Engineer: The target is a bacterial PadR N-terminal domain-containing transcription regulator: MDLLTRMEELLLLSVWRLQEDAYGLEIRQHLSELLGKDFSVGSVYVPLKRLKKRGYLTTWDSDPTDERGGRSKRFFKLTSKGVNALQQVKTVQEQTWSDLPDLGLEWYPSKATLT

The starting minibinder is: SLEEELKAEARKIVSGMSYEELMELAKALFKRMASGLLDDEEAFLLEIVFEEFMKAAVNKKKKSKFGSDFDEDSDEDEVFEEFFDALFDEYENQ

Backbone model:
């Protein structure tokens, strides 16, 4: 089983949330809003290409004659493998966060002594 | 810094190249970056060069279409998306 990087996980989730709107610029915009930082278009497309090669995504192109500004756009869609990989990540994350030991950190003494 | 030196060298290289030549180099760089075979340092350095090639290619295309009037945020992103969409399957079809 291949491990997803954090970036790969977020890209697959962005494609899932965007549904029929999952094309390059929209995926980049969604990711930028989620993380509060700018991404270049190329920085999104490189991992998208690798995710497709690994079978997590498939693509289709809009008809060039569509009313979408006169050019074809590449749309992305999760495969069953992609959905399964995301569900495995979620399960592992839930397990690793479960029942964490108390670190014994006490940074808030009585409030009356802080003022 | 090494990053600024790479940008300067890339700009010198692109100044003498046609749009078609820039696009062929950008295709090769994209395929290499997407291969999964680069270590982190190689990927970082190639991304710097790739970005400069793409900026130059976009400038040449925008000048042929809009002259000197330049809207970097929207028009540049559309040119990048068109380029990447066209390249996306080329490697798999070979």
């Amino acid at each position: 089983m291949d491990l997803l990087t954090r970036m790969e996980e977020l890209l697959l989730l962005s494609v899932w949330r965007l549904q029929e709107d999952a094309y390059g610029l929209e995926i980049r915009q969604h990711l930028s809003e989620l993380l509060g930082k700018d991404f270049s278009v190329g920085s999104v497309y490189v991992p998208l290409k690798r995710l497709k090669k690994r079978g997590y995504l498939t693509t289709w192109d809009s008809d060039p004659t569509d009313e979408r500004g006169g050019r074809s756009k590449r749309f992305f869609k999760l495969t069953s493998k992609g959905v399964n990989a995301l569900q495995q990540v979620k399960t592992v994350q839930e397990q690793t966060w479960s029942d964490l030991p108390d670190l014994g950190l006490e940074w808030y003494p009585s409030k009356a002594t802080l003022t | 810094s090494l990053e600024e030196e790479l940008k300067a060298e890339a700009r010198k290289i692109v100044s003498g190249m046609s749009y078609e030549e820039l696009m062929e180099l950008a295709k090769a760089l994209f395929k290499r970056m997407a291969s999964g075979l680069l270590d982190d340092e190689e990927a970082f350095l190639l991304e710097i060069v790739f970005e400069e090639f793409m900026k130059a290619a976009v400038n040449k295309k925008k000048k042929s279409k809009f002259g000197s009037d330049f809207d970097e945020d929207s028009d540049e992103d559309e040119v990048f998306e068109e380029f990447f969409d066209a390249l996306f399957d080329e490697y798999e079809n070979q």

Analyst: Every structure and binding outcome here is computed, with no experimental measurement behind it.

Engineer: The first round swaps A34V, F88W and E92D in the binder. On the target, A34 touches K49, E92 pairs with K52, and F88 lies among Y45, L48, K49, K52, T59, R74 and F76. Are these likely to strengthen binding?

Analyst: Yes, likely, and this becomes the incumbent. V34 also reaches target R50 and K53, W88 keeps most of the phenylalanine's neighbors, and D92 pairs with K49. Larger nonpolar side chains may cover the surface better, though no swap can be credited separately.

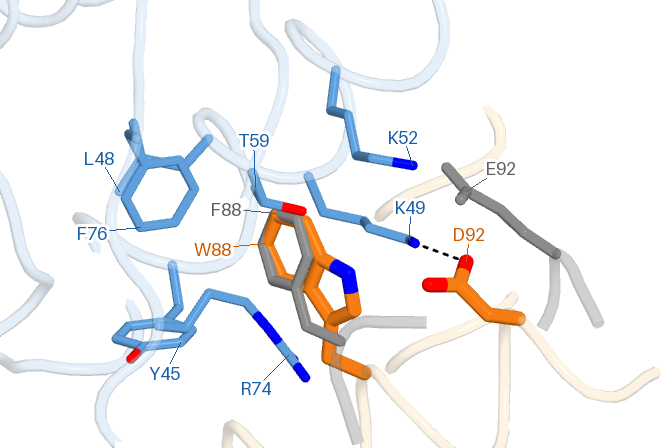
F88W and E92D near target Y45, K49, K52 and F76, with old side chains gray, new ones orange and target residues blue. Throughout, dashed lines are the polar contacts of just the one model drawn; only those that persist from model to model count as bonds in the text.

Engineer: Next come E81V and F84M, in binder helix 4. E81 hydrogen-bonds to the target's L25 backbone, touches Y45 and pairs with R71; F84 rests on V41, G42 and Y45. Would you expect these to destabilize the complex?

Analyst: No, it is likely much more stable, and both carry forward. V81 meets target Y23, L25 and V41, while M84 retains G42 and Y45. That largely nonpolar patch plausibly prefers valine to a charge, although methionine may contribute too.

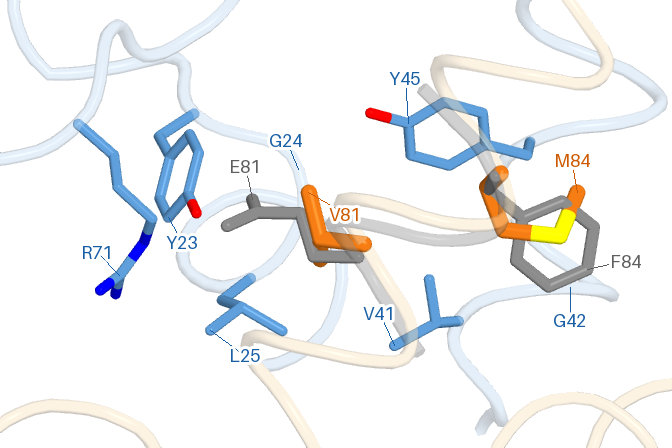
E81V and F84M beside target Y23, L25, V41, G42, Y45 and R71.

Engineer: Binder V34 now sits against target V46, K49 and R50, and E51 hydrogen-bonds to target S40. Do V34Q and E51L improve, impair or maintain binding?

Analyst: They likely impair it severely, so the incumbent stays. No reliable bound arrangement emerges. Making a packing residue polar could hurt, as could removing a hydrogen-bonding group.

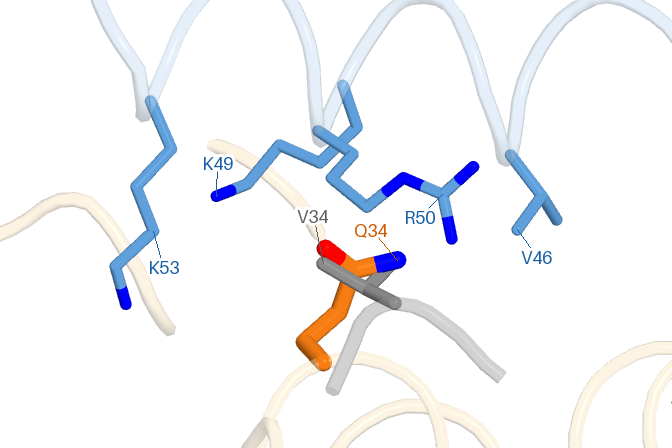
V34Q with target V46, K49, R50 and K53.

Engineer: E78, in binder helix 4, hydrogen-bonds to target Y23 and leans on L25. Is E78P tolerated without loss of affinity?

Analyst: No, predicted affinity falls sharply. Proline makes no lasting target contact, and the binder loses D77's contact with L25, V81's with V41 and D85's hydrogen bond to Y45. Lacking a backbone amide hydrogen, proline may disturb the helix and shift those residues.

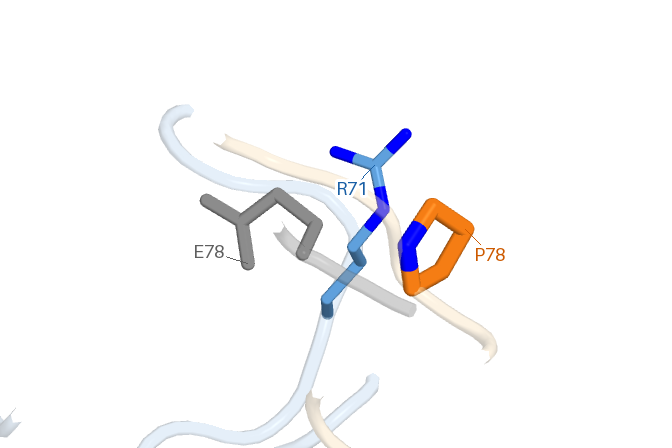
E78P near target R71, with the old binder laid onto the new pose.

Engineer: Binder V81 nestles against target Y23, L25 and V41. Is V81Y likely to strengthen binding?

Analyst: No, it probably weakens it greatly. Tyrosine touches target G24, L25, V41 and Y45 but gives up Y23, and binder M84 leaves G42. The ring may be too bulky for the helix to settle as before.

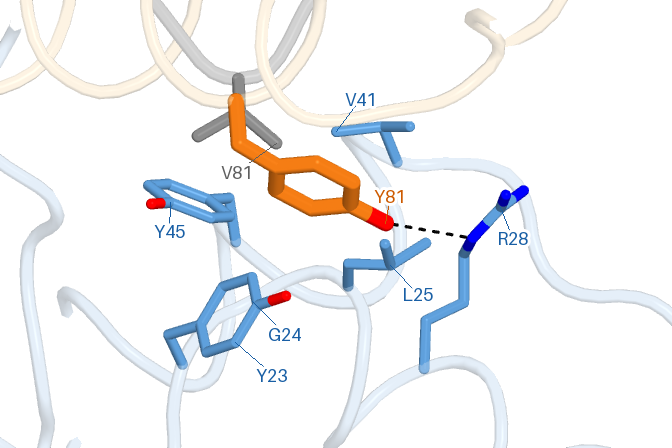
V81Y among target Y23, G24, L25, R28, V41 and Y45.

Engineer: Now take F50H, D71E and M84H. Binder F50 grazes target G42 and V46, D71 is in a loop without lasting target contact, and M84 covers G42 and Y45. Would you expect destabilization?

Analyst: Yes, the complex is likely badly destabilized, with no dependable placement of the binder. Polar histidines may suit this nonpolar surface poorly, but the swaps cannot be separated.

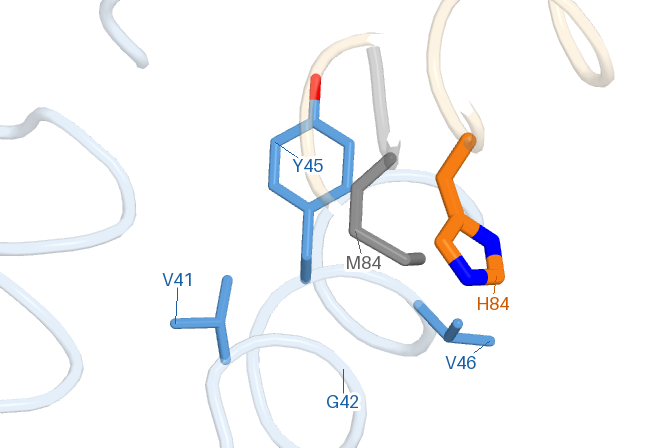
M84H beside target V41, G42, Y45 and V46.

Engineer: V34A shortens the binder side chain touching target V46, K49 and R50, while F50Y adds a hydroxyl to the ring skimming G42 and V46. What is your estimate for binding?

Analyst: It is likely much impaired, and the docking becomes uncertain. Alanine may surrender useful packing, though the starting design docks with it. The hydroxyl might also be awkward to bury.

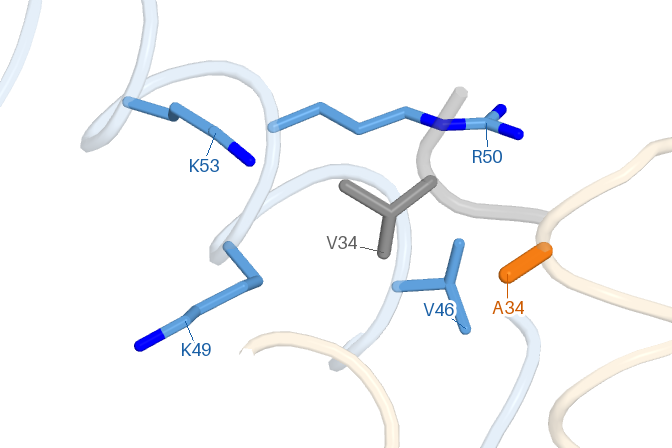
V34A facing target V46, K49, R50 and K53.

Engineer: Binder E51 hydrogen-bonds to target S40, and W88 lies among Y45, L48, K49, K52, T59 and F76. Are E51Q and W88M tolerated without loss of affinity?

Analyst: No, a large loss is predicted, without a credible bound structure. Glutamine can still hydrogen-bond, so I suspect methionine, which lacks the broad ring, though this round alone cannot settle that.

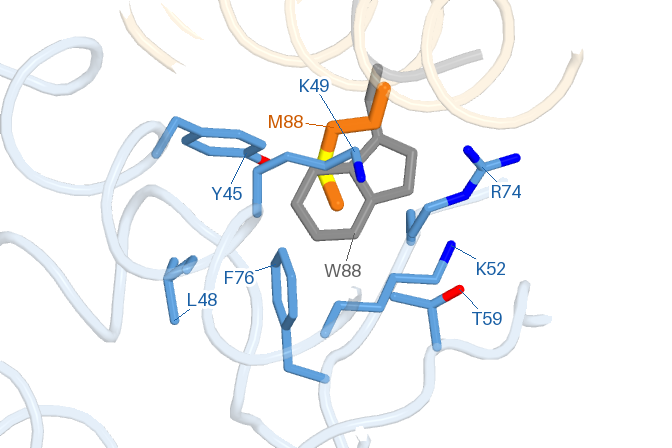
W88M surrounded by target Y45, L48, K49, K52, T59, R74 and F76.

Engineer: F30, in binder helix 2, rests on target V46 and K49, and W88 occupies that same pocket by Y45 and F76. Are F30K and W88V likely to strengthen binding?

Analyst: No, they probably weaken it drastically, leaving no clear docking. Valine could underfill the pocket, and lysine brings positive charge toward target K49. Either could be responsible.

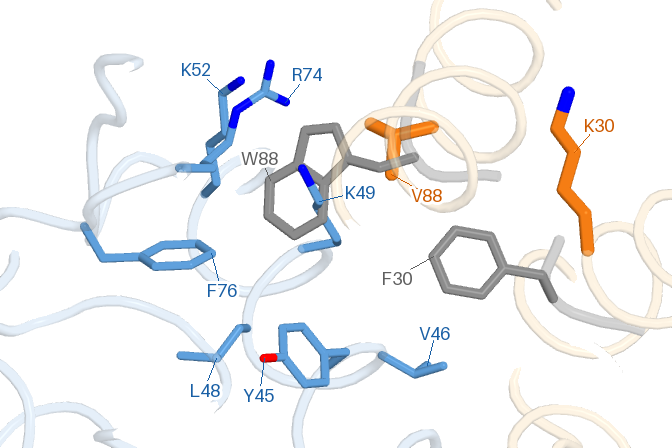
W88V and F30K with target Y45, V46, K49, K52 and F76.

Engineer: Binder M33 touches target V46 and its backbone hydrogen-bonds to R50, which the loop residue G36 just brushes. Would you expect M33Y with G36S to destabilize the complex?

Analyst: Yes, likely by a lot, and the binder's position is unresolved. Tyrosine may crowd V46, or the loop may need glycine's backbone freedom.

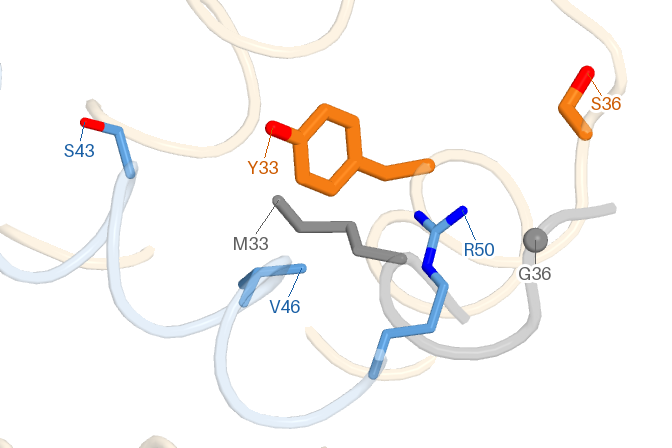
M33Y and G36S near target S43, V46 and R50.

Engineer: Consider E51Q alone, at the binder's hydrogen bond to target S40. Does it improve, impair or maintain binding?

Analyst: It likely maintains it, and the incumbent stays. Glutamine keeps the bond, so the charge seems dispensable. Salt bridges also appear from binder D77 and E78 to target R28 and R68, without clear benefit. This points to W88M as the main cause of the earlier pair's loss.

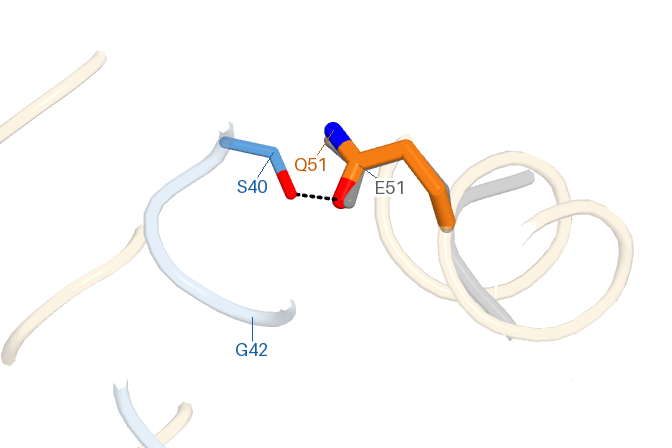
E51Q beside target S40 and G42.

Engineer: M54, in binder helix 3, lies against target G42. Is M54K tolerated without loss of affinity?

Analyst: No, expected affinity drops steeply, and no convincing complex forms. Glycine exposes the target's backbone to close packing, and lysine would probably bury an unpaired charge there. It might also disturb the binder's own core.

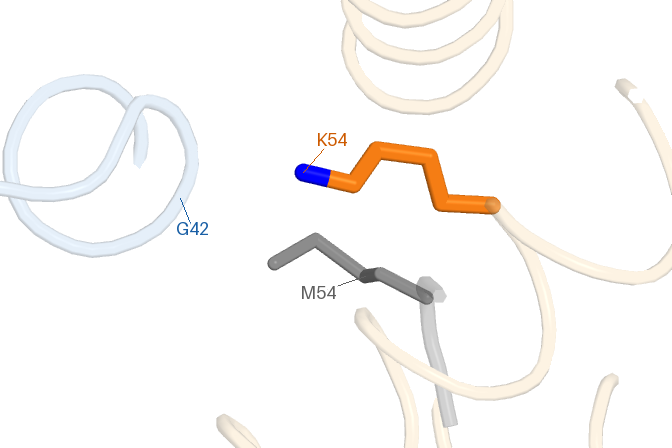
M54K near target G42, with the variant laid onto the earlier design's pose.

Engineer: Next are M84A and A86L. Binder M84 covers target G42 and Y45, while A86 has no persistent target contact. Are they likely to strengthen binding?

Analyst: Yes, likely, and both enter the incumbent. A84 keeps Y45, while binder F30 gains Y45 and F50 settles on G42. Alanine may let these neighbors approach more closely. L86 stays off the target but could help the binder's fold, so the credit is unresolved.

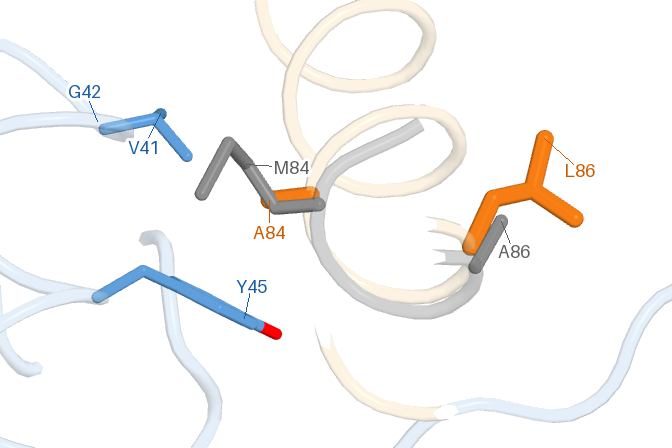
M84A and A86L with target V41, G42 and Y45.

Engineer: Binder S35 barely reaches target K53, and A84 sits on Y45. Would you expect S35E and A84V to destabilize the complex?

Analyst: Yes, probably severely, with no trustworthy docking. Size alone cannot explain it, since phenylalanine and methionine both fit at 84. Valine's branching near the backbone may suit this helix poorly, or glutamate may be responsible.

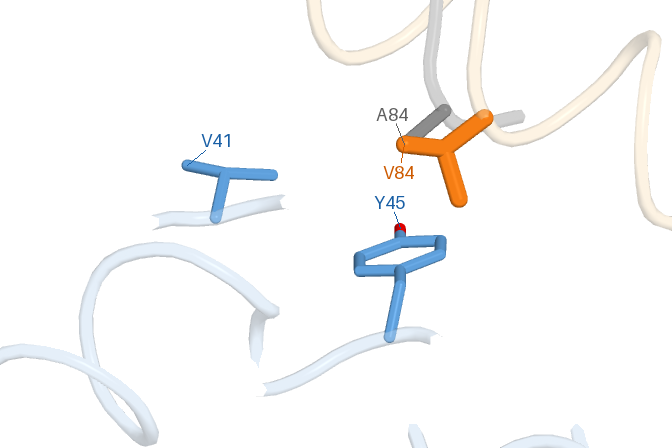
A84V near target V41 and Y45, with the variant laid onto the earlier design's pose.

Engineer: Binder F53 makes no stable target contact, while E82 touches and pairs with target R71. How do you estimate F53A and E82A affect binding?

Analyst: They likely maintain it, so neither is kept. A82 still touches R71, and binder E78 picks up salt bridges to R71 and K73, perhaps compensating for the missing charge.

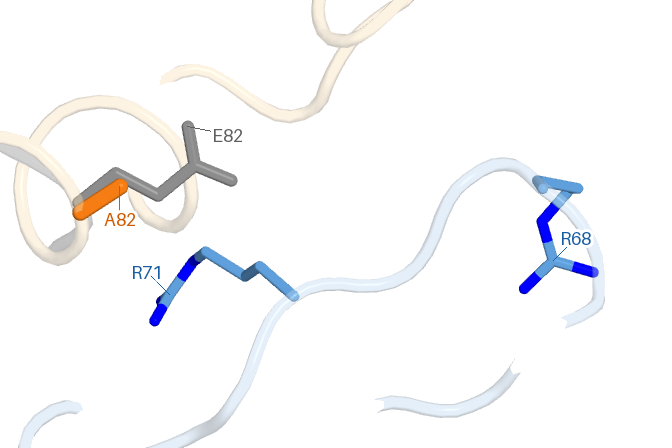
E82A beside target R68 and R71.

Engineer: M33, in binder helix 2, rests on target V46. Is M33L tolerated without loss of affinity?

Analyst: Yes, and predicted affinity even improves, so it is kept. Leucine touches the same V46, so the contacts do not explain the gain. A less flexible side chain of similar size may cost less to fix in place.

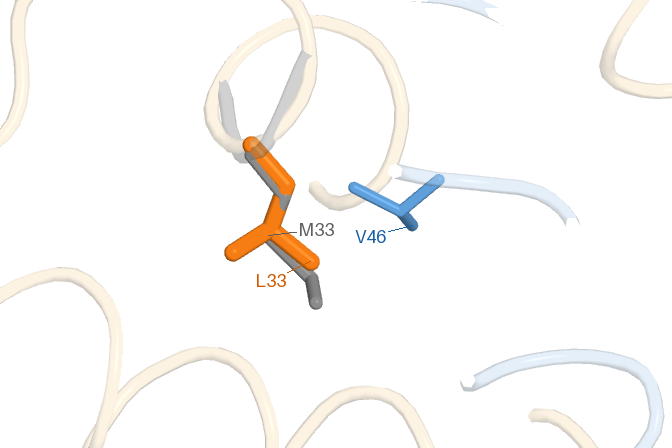
M33L against target V46.

Engineer: Which design comes out best, and what does this target want?

Analyst: The best carries M33L, A34V, E81V, F84A, A86L, F88W and E92D, and is predicted to bind far better than the start: SLEEELKAEARKIVSGMSYEELMELAKALFKRLVSGLLDDEEAFLLEIVFEEFMKAAVNKKKKSKFGSDFDEDSDEDEVFVEFADLLWDEYDNQ

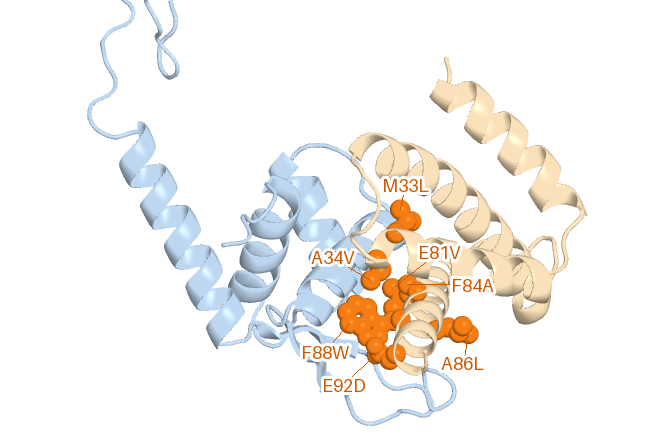
The whole final complex, with the target pale blue, the binder pale orange and side chains that differ from the start as orange spheres.

Engineer: Which positions carry that interface?

Analyst: The predictions favor a nonpolar center with side chains sized to fit. On binder helix 4, that means a broad aromatic at 88 between target Y45, L48, K49 and F76, and a compact valine at 81 against Y23, L25 and V41. Alanine suffices at 84. Binder F30, L33 and V34 cover target V46, while F50 and M54 cover G42.

Around that center, they favor a hydrogen-bonding residue at binder 51 for target S40, and retain the acidic E78, D85, D89 and D92 facing target R68, R74 and K49, though individual salt bridges seem negotiable. They argue against proline at binder 78, tyrosine at 81, lysine at 54 and, by inference, losing the ring at 88. Polar swaps at 30, 34, 50 and 84 also look risky, but that evidence comes only from combined changes.